Target, a penicillin-binding protein transpeptidase domain-containing protein from Prevotella: MVKPTFHKRDTTIIKEQLASKENIAIIQQLLVQKVKNGLAHQAYSNKVSIAGEQGAVATKDDRDNTVYCLQFCGYYPSDNPQYSIIVSLNKKGLPVSGGMAGEIVKHIVEFISITK

Starting design, a 76-residue minibinder: NIATAKDSATVKIIIGKRRPKGGLLVPSKKLTITIDIIAPSDDVDNYLSDKLAAVDKALRARMPDAKDLLDDNDDD

Structure prediction before any mutation:
Amino acid sequence: MVKPTFHKRDTTIIKEQLASKENIAIIQQLLVQKVKNGLAHQAYSNKVSIAGEQGAVATKDDRDNTVYCLQFCGYYPSDNPQYSIIVSLNKKGLPVSGGMAGEIVKHIVEFISITK
Amino acid sequence: NIATAKDSATVKIIIGKRRPKGGLLVPSKKLTITIDIIAPSDDVDNYLSDKLAAVDKALRARMPDAKDLLDDNDDD
Repeated sequence: MVKPTFHKRDTTIIKEQLASKENIAIIQQLLVQKVKNGLAHQAYSNKVSIAGEQGAVATKDDRDNTVYCLQFCGYYPSDNPQYSIIVSLNKKGLPVSGGMAGEIVKHIVEFISITK
Repeated sequence: NIATAKDSATVKIIIGKRRPKGGLLVPSKKLTITIDIIAPSDDVDNYLSDKLAAVDKALRARMPDAKDLLDDNDDD
């Protein structure tokens, strides 16, 4: 995700979903669980509740080398969201641990929260 | 040669603060940090350790901007 953009469509969709508080709570609970117990568990922190989703894509560069893009997209604190966070890791030619983006997210969020 | 270094990584970090304005969630501030790592190892543990150290160093250098992100100066 190169640039989180607030297109009018994205903003409108958020507004139109306001009437379904139960659906929003379900989605938020799923994103909390992905960090707490799921594939994004490397972003779990007992100091700051983080919610989000982690993904990995393998692509190829111009020389047919495999390039791994690991990304975490989420928000914190999960119960009163104030901040969004995106971490993208692009690594050429080597396998990348599946948890690297999430672990960087945990580190950053804890670091910034301590300095507050 | 240096151009043949095969082990490189780029870490991009974007943190945005949002607040309600006019019934919408709008961005108020954004912190972007980009970290390039050129001399990594083939070992995953060393690679992760190097990434965390570089992130910590970059955050210390950007401490005034990080505090500005947490401080709502362009306030309501």

The site combines a target strand, running from Gln82 to Lys92, with a helical face that carries Met100, Ile104, His107, Ile108, Phe111 and Ile112. The binder's first strand pairs with the target strand through backbone hydrogen bonds, while its helix lies against the helical face. All structures and binding outcomes here are computed predictions, not measurements.

Here's what K17F+M63S does to the starting design: it lowers predicted affinity. Originally, binder Lys17 rests on target Tyr83, and binder Met63 on target Phe111 and Thr115. The mutant cannot be placed reliably on the target, so its contacts are unknown. Serine plausibly gives up methionine's nonpolar packing, but either substitution could be responsible. The starting design remains the current lead.

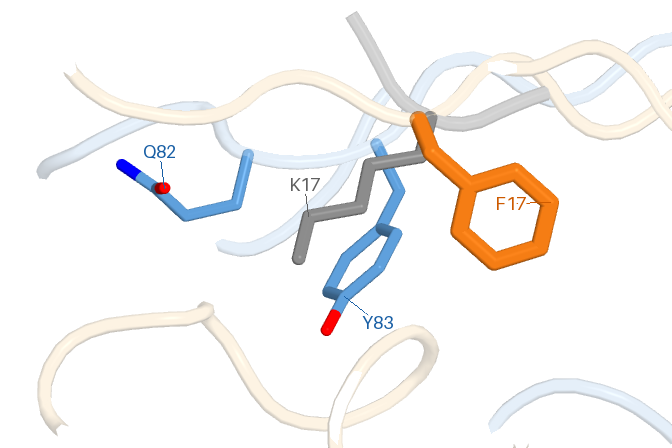
K17F beside target Gln82 and Tyr83, with the old side chain in gray, the new one in orange and target residues in blue. Here and below, any dashes link polar atoms that lie close in one sampled model; the text follows the consensus of the predictions, so the two can differ.

If R18Y+N46I goes ahead, the current lead is predicted to be outperformed. Binder Tyr18 keeps arginine's backbone pairing with target Gln82 and adds packing on Ser84. In a binder loop, Asn46 has no stable partner, whereas Ile46 lies against target Lys91, whose long hydrocarbon stem can suit a nonpolar neighbor. Binder Ala3 and Ala5 also gain backbone hydrogen bonds to target Lys92, and binder Asp45 meets target Pro95. Both substitutions are carried forward, with their separate shares unknown.

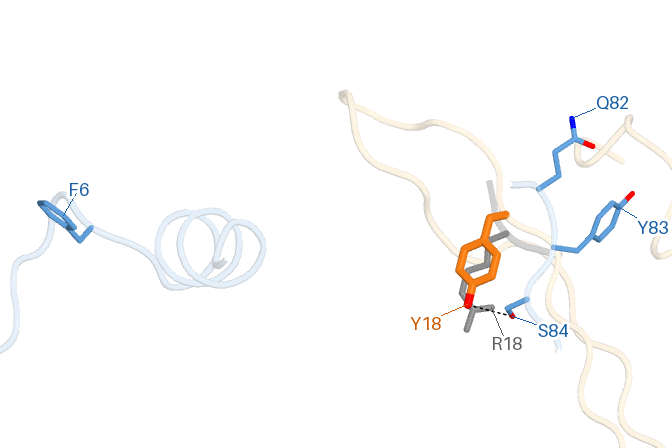
R18Y with target Phe6, Gln82, Tyr83 and Ser84.

The predicted affinity conferred by D7N+G16I exceeds that of the current lead. Binder position 7 trades a salt bridge with target Lys91 for a hydrogen bond. Binder Ile16 keeps glycine's backbone pairing with target Ser84, and nearby Tyr18 gains packing on target Gln82. A beta-branched residue may steady the strand better than flexible glycine, though this pair does not isolate that effect. Both substitutions are kept.

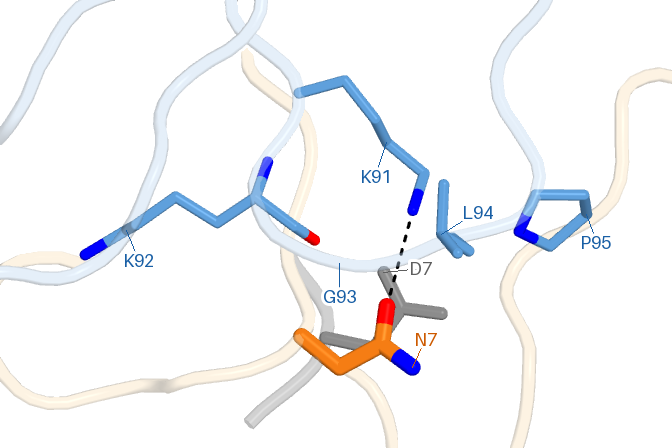
D7N near target Lys91, Lys92, Gly93, Leu94 and Pro95.

T4D+D56Y lowers the binder's modelled affinity. Binder Asp56 only grazes target His107 and Phe111, while Tyr56 packs against both and against Ile108. However, Asp4 loses the contact that binder Thr4 makes with target Arg63. Binder Ile2 and Ala3 also lose their hydrogen bonds to target Lys92, as does binder Asn7 to target Lys91. These losses may outweigh the gains, which include a salt bridge from binder Asp45 to target Lys91. Neither substitution is kept.

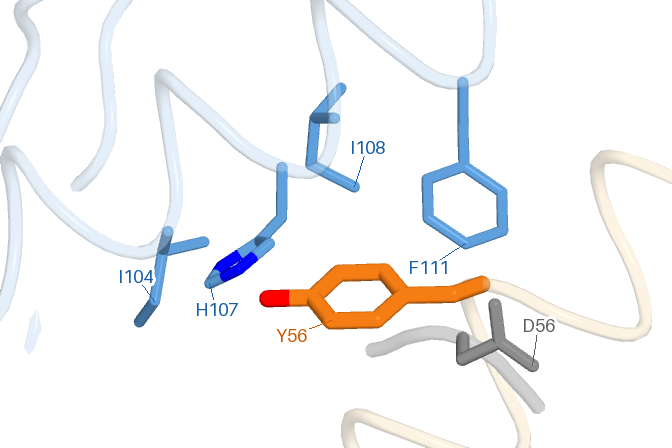
D56Y with target Ile104, His107, Ile108 and Phe111.

With K51I in place, the mutant is expected to outperform the current lead. On the binder helix, Lys51 contacts target Leu89, while Ile51 reaches Leu89, Lys91 and Ile104, bridging the target's strand and helix. Isoleucine probably suits this largely nonpolar spot, and it removes a positive charge near target Lys91. Binder Ile46 gains a backbone hydrogen bond to that lysine and binder Leu48 meets target Met100, although binder Asn7, Val11 and Tyr18 give up some contact. K51I joins the lead.

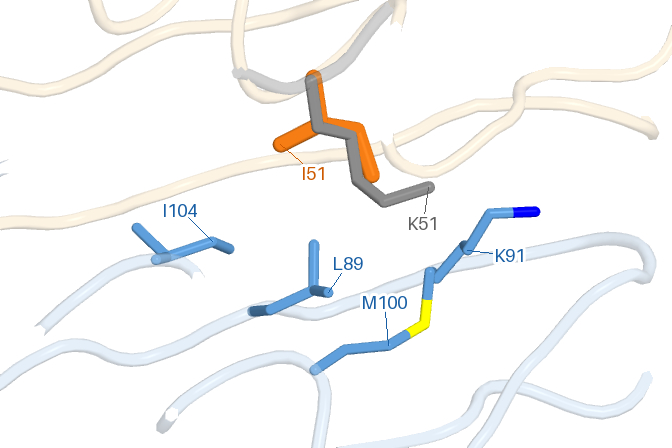
K51I among target Leu89, Lys91, Met100 and Ile104.

The computed affinity with D56L+R60L roughly equals that of the current lead. Binder Leu56 sits against target Phe111 more fully than aspartate does, and Leu60 preserves arginine's contact with the same ring. More nonpolar surface here brings no evident benefit, so the lead is unchanged.

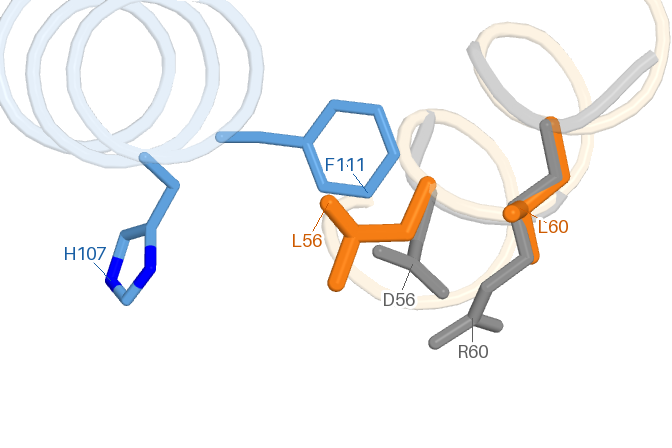
D56L+R60L beside target His107 and Phe111.

Here's what I16V does to this binder: it leaves predicted affinity about the same. Both residues pair with target Ser84 through the backbone, and both are beta-branched, so isoleucine's extra carbon appears dispensable. Ile16 stays.

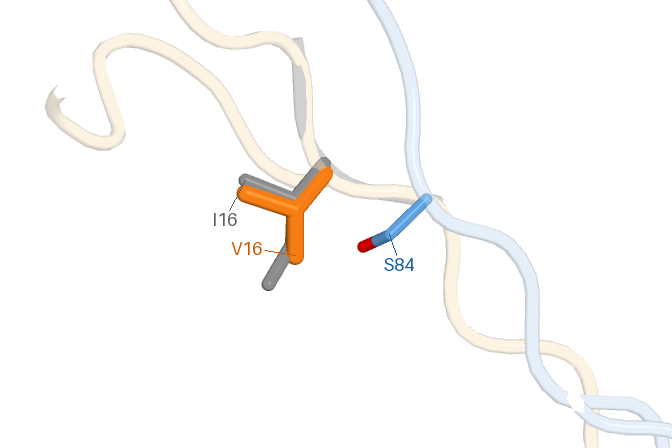
I16V beside target Ser84.

If I14V goes ahead, the current lead is predicted to be roughly matched. The backbone pairing with target Ile86 survives, as expected of a contact that does not use the side chain. The substitution is not adopted.

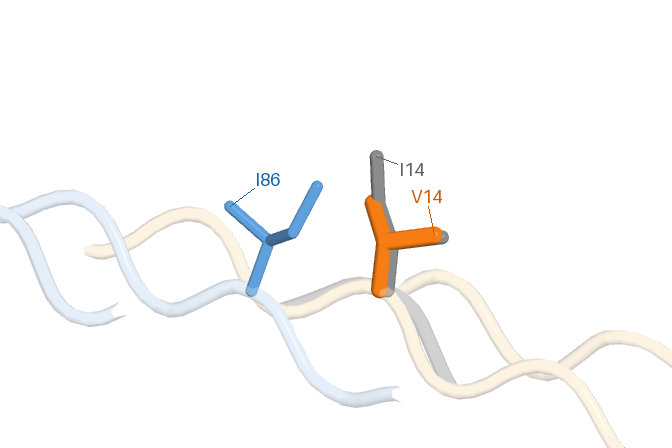
I14V beside target Ile86.

The modelled affinity conferred by I15V is about level with that of the current lead. Binder Ile15 touches target Tyr83 and Ile85, whereas Val15 touches Ile85 and Ile112, and binder Ile13 loses its contact with target Val87. The packing seems to rearrange at little net cost, and the lead keeps Ile15.

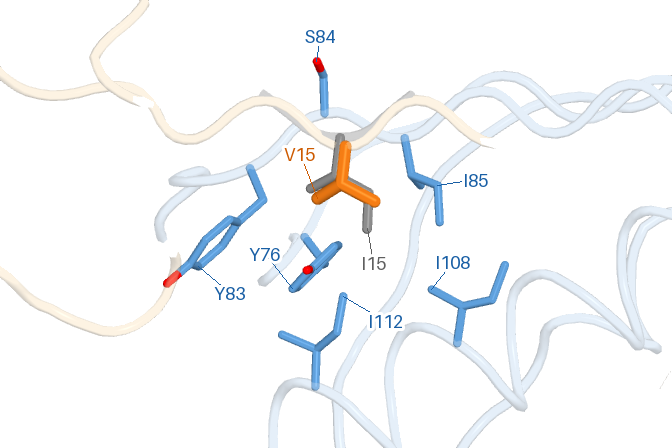
I15V with target Tyr76, Tyr83, Ser84, Ile85, Ile108 and Ile112.

A9Q+K17V sharply lowers predicted affinity. Binder Ala9 only brushes target Leu89, Asn90 and Lys91, while Gln9 presses on Lys91 and hydrogen-bonds to the backbone of Lys92. Binder Val17 retains the contact with target Tyr83. Meanwhile, binder Ile2 and Ser8 lose their backbone hydrogen bonds to target Lys92, and binder Tyr18 loses its hydrogen bond to target Ser84. The larger glutamine may disturb the end of the strand pairing, though K17V could contribute. Both are dropped.

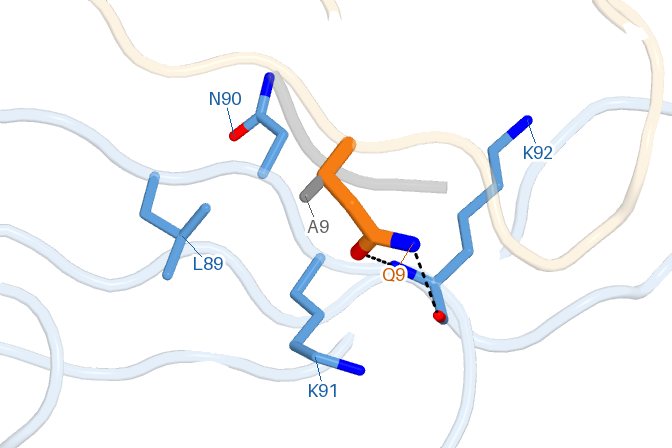
A9Q with target Leu89, Asn90, Lys91 and Lys92.

If I16T+D56Y is made, the mutant is expected to bind about as well as the current lead. Binder Thr16, also beta-branched, maintains the pairing with target Ser84. Binder Tyr56 lies against target His107 and Phe111 and hydrogen-bonds to the histidine, with no net gain for the pair. This suggests that T4D was the costly part of T4D+D56Y, although the backgrounds differ. The lead stands.

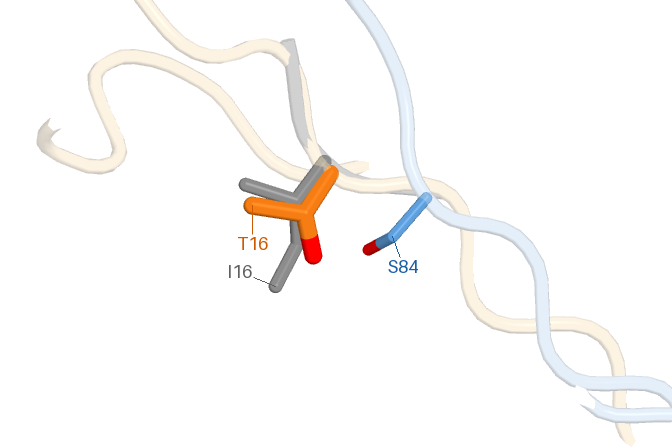
I16T beside target Ser84.

The predicted affinity conferred by I13E+I16N trails that of the current lead by a wide margin. In the lead, binder Ile13 nestles against target Val87 and Ile108, and binder Ile16 pairs with target Ser84. The mutant has no dependable bound arrangement. Burying glutamate's charge in a nonpolar patch is probably costly, and asparagine favors strands less than isoleucine does, but the effects cannot be separated. Neither is kept.

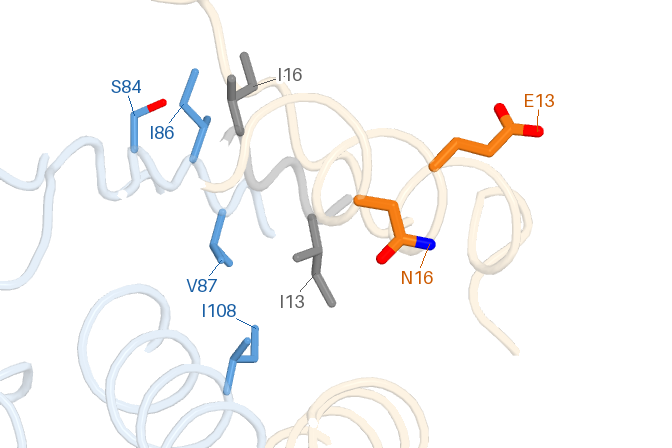
I13E+I16N laid onto the current lead's pose, with target Ser84, Ile86, Val87 and Ile108.

Here's what V11L+L70I does to computed affinity: it keeps it essentially unchanged. Binder Val11 skims the target strand, whereas Leu11 reaches target Leu89 and Ile104. Binder position 70 shifts from target Ile112 to Lys116, and binder Leu69 loses a backbone hydrogen bond to target Tyr83. Gains and losses may cancel, and the pair is not carried forward.

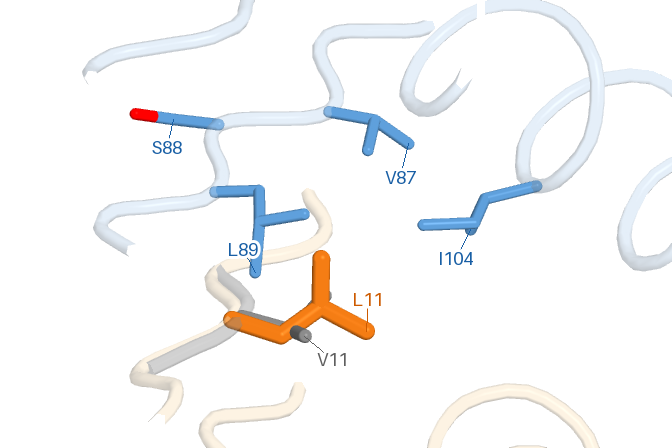
V11L with target Val87, Ser88, Leu89 and Ile104.

If K17R+A66I goes ahead, the current lead is predicted to be outperformed. Binder Arg17 rests on target Tyr83, as lysine does. Binder Ala66 scarcely reaches target Ile112, but Ile66 packs against both Ile112 and Thr115, and binder Lys67 and Leu70 also settle onto that threonine. Better filling at this end of the helix is a plausible explanation, although neither substitution is tested alone. Both enter the lead.

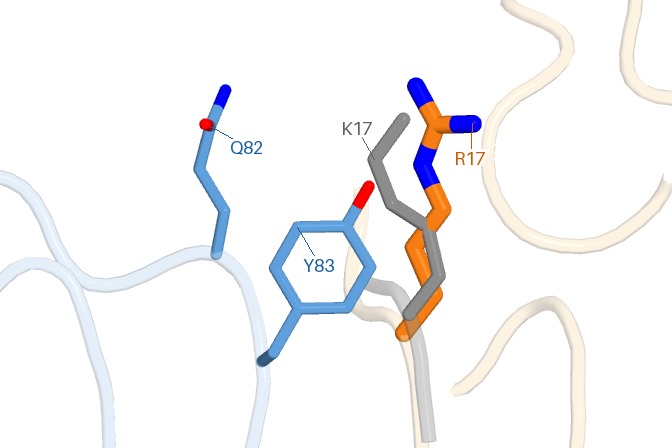
K17R beside target Gln82 and Tyr83.

The expected affinity with S8A is close to that of the current lead. Alanine preserves the backbone pairing with target Lys92, so the serine hydroxyl seems to add little. The binder retains Ser8.

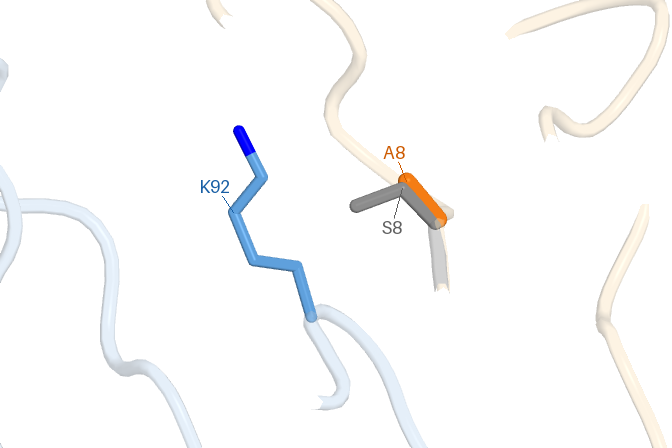
S8A beside target Lys92.

A9K lowers this binder's predicted affinity. Lysine makes fuller contact with target Leu89 and Lys91 than alanine does, but binder Ile46 loses both its packing and its hydrogen bond to Lys91, and binder Ile2 loses its bond to target Lys92. Together with the A9Q+K17V result, this suggests that a long side chain here displaces more useful contacts. Repulsion between lysines may add to the cost. Ala9 stays.

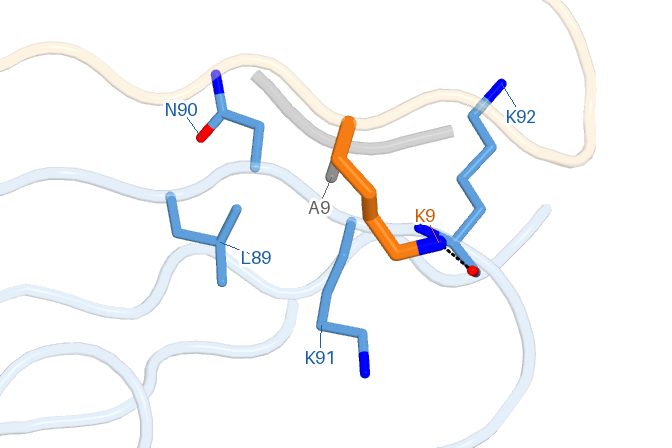
A9K with target Leu89, Asn90, Lys91 and Lys92.

With T10M+Y47N in place, the current lead is roughly matched in modelled binding. Binder Met10 keeps threonine's backbone pairing with target Asn90. Binder Asn47 gives up most of tyrosine's contact with target Pro95, while binder Asp56 gains packing and a hydrogen bond with target His107. The proline contact seems either minor or compensated, and the lead is unchanged.

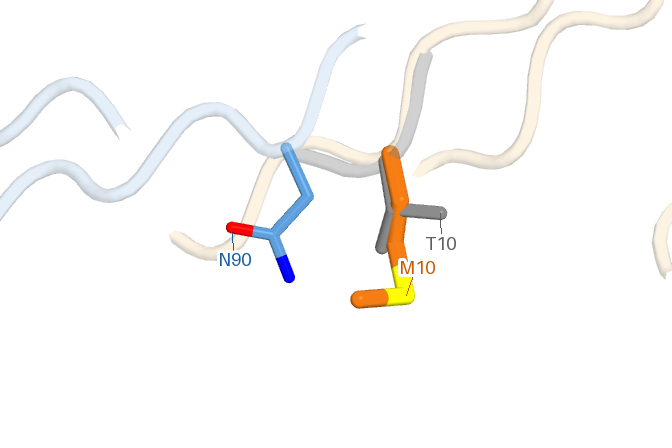
T10M beside target Asn90.

The best design overall carries D7N+G16I+K17R+R18Y+N46I+K51I+A66I. It is predicted to bind far better than the starting design, and its interface is modelled with confidence.

Final sequence: NIATAKNSATVKIIIIRYRPKGGLLVPSKKLTITIDIIAPSDDVDIYLSDILAAVDKALRARMPDIKDLLDDNDDD

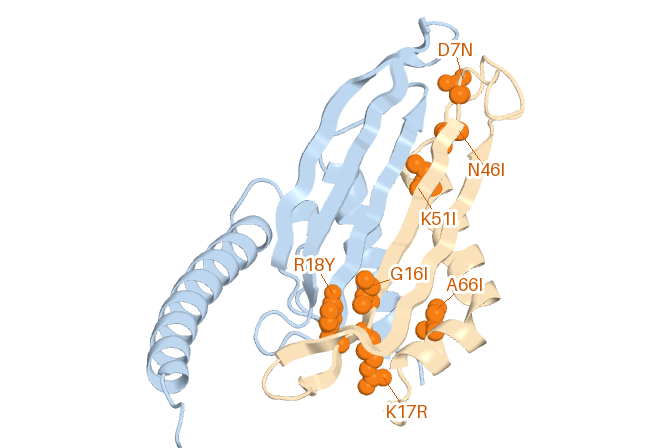
The whole final complex, with the target in pale blue, the binder in pale orange and side chains that differ from the start as orange spheres.

The predictions favor a binder strand whose positions 8, 10, 12, 14, 16 and 18 pair with the target backbone from Lys92 to Gln82. Several of these tolerate side-chain changes, with beta-branched residues doing well at 16 and tyrosine at 18 adding contact with target Tyr83 and Ser84. Between them, the favored pattern is alanine at binder position 9, branched nonpolar residues at 13 and 15 against target Val87, Ile108 and Ile85, and arginine or lysine at 17 against target Tyr83.

Beyond the strand, the clearest preference is for isoleucine at binder position 51, between target Leu89, Lys91 and Ile104. Isoleucines at 46, against target Lys91, and at 66, against target Ile112 and Thr115, each belong to a favorable pair. Binder Leu52, Val55, Leu59, Met63 and Leu70 provide nonpolar cover for the target helix, while extra bulk at 56 shows no net benefit. The predictions argue against long side chains at binder position 9 and, on the evidence of paired substitutions only, against a charge at 13, a small polar residue at 63 and aspartate at 4. They also disfavor new contacts that come at the expense of the hydrogen bonds to target Lys92.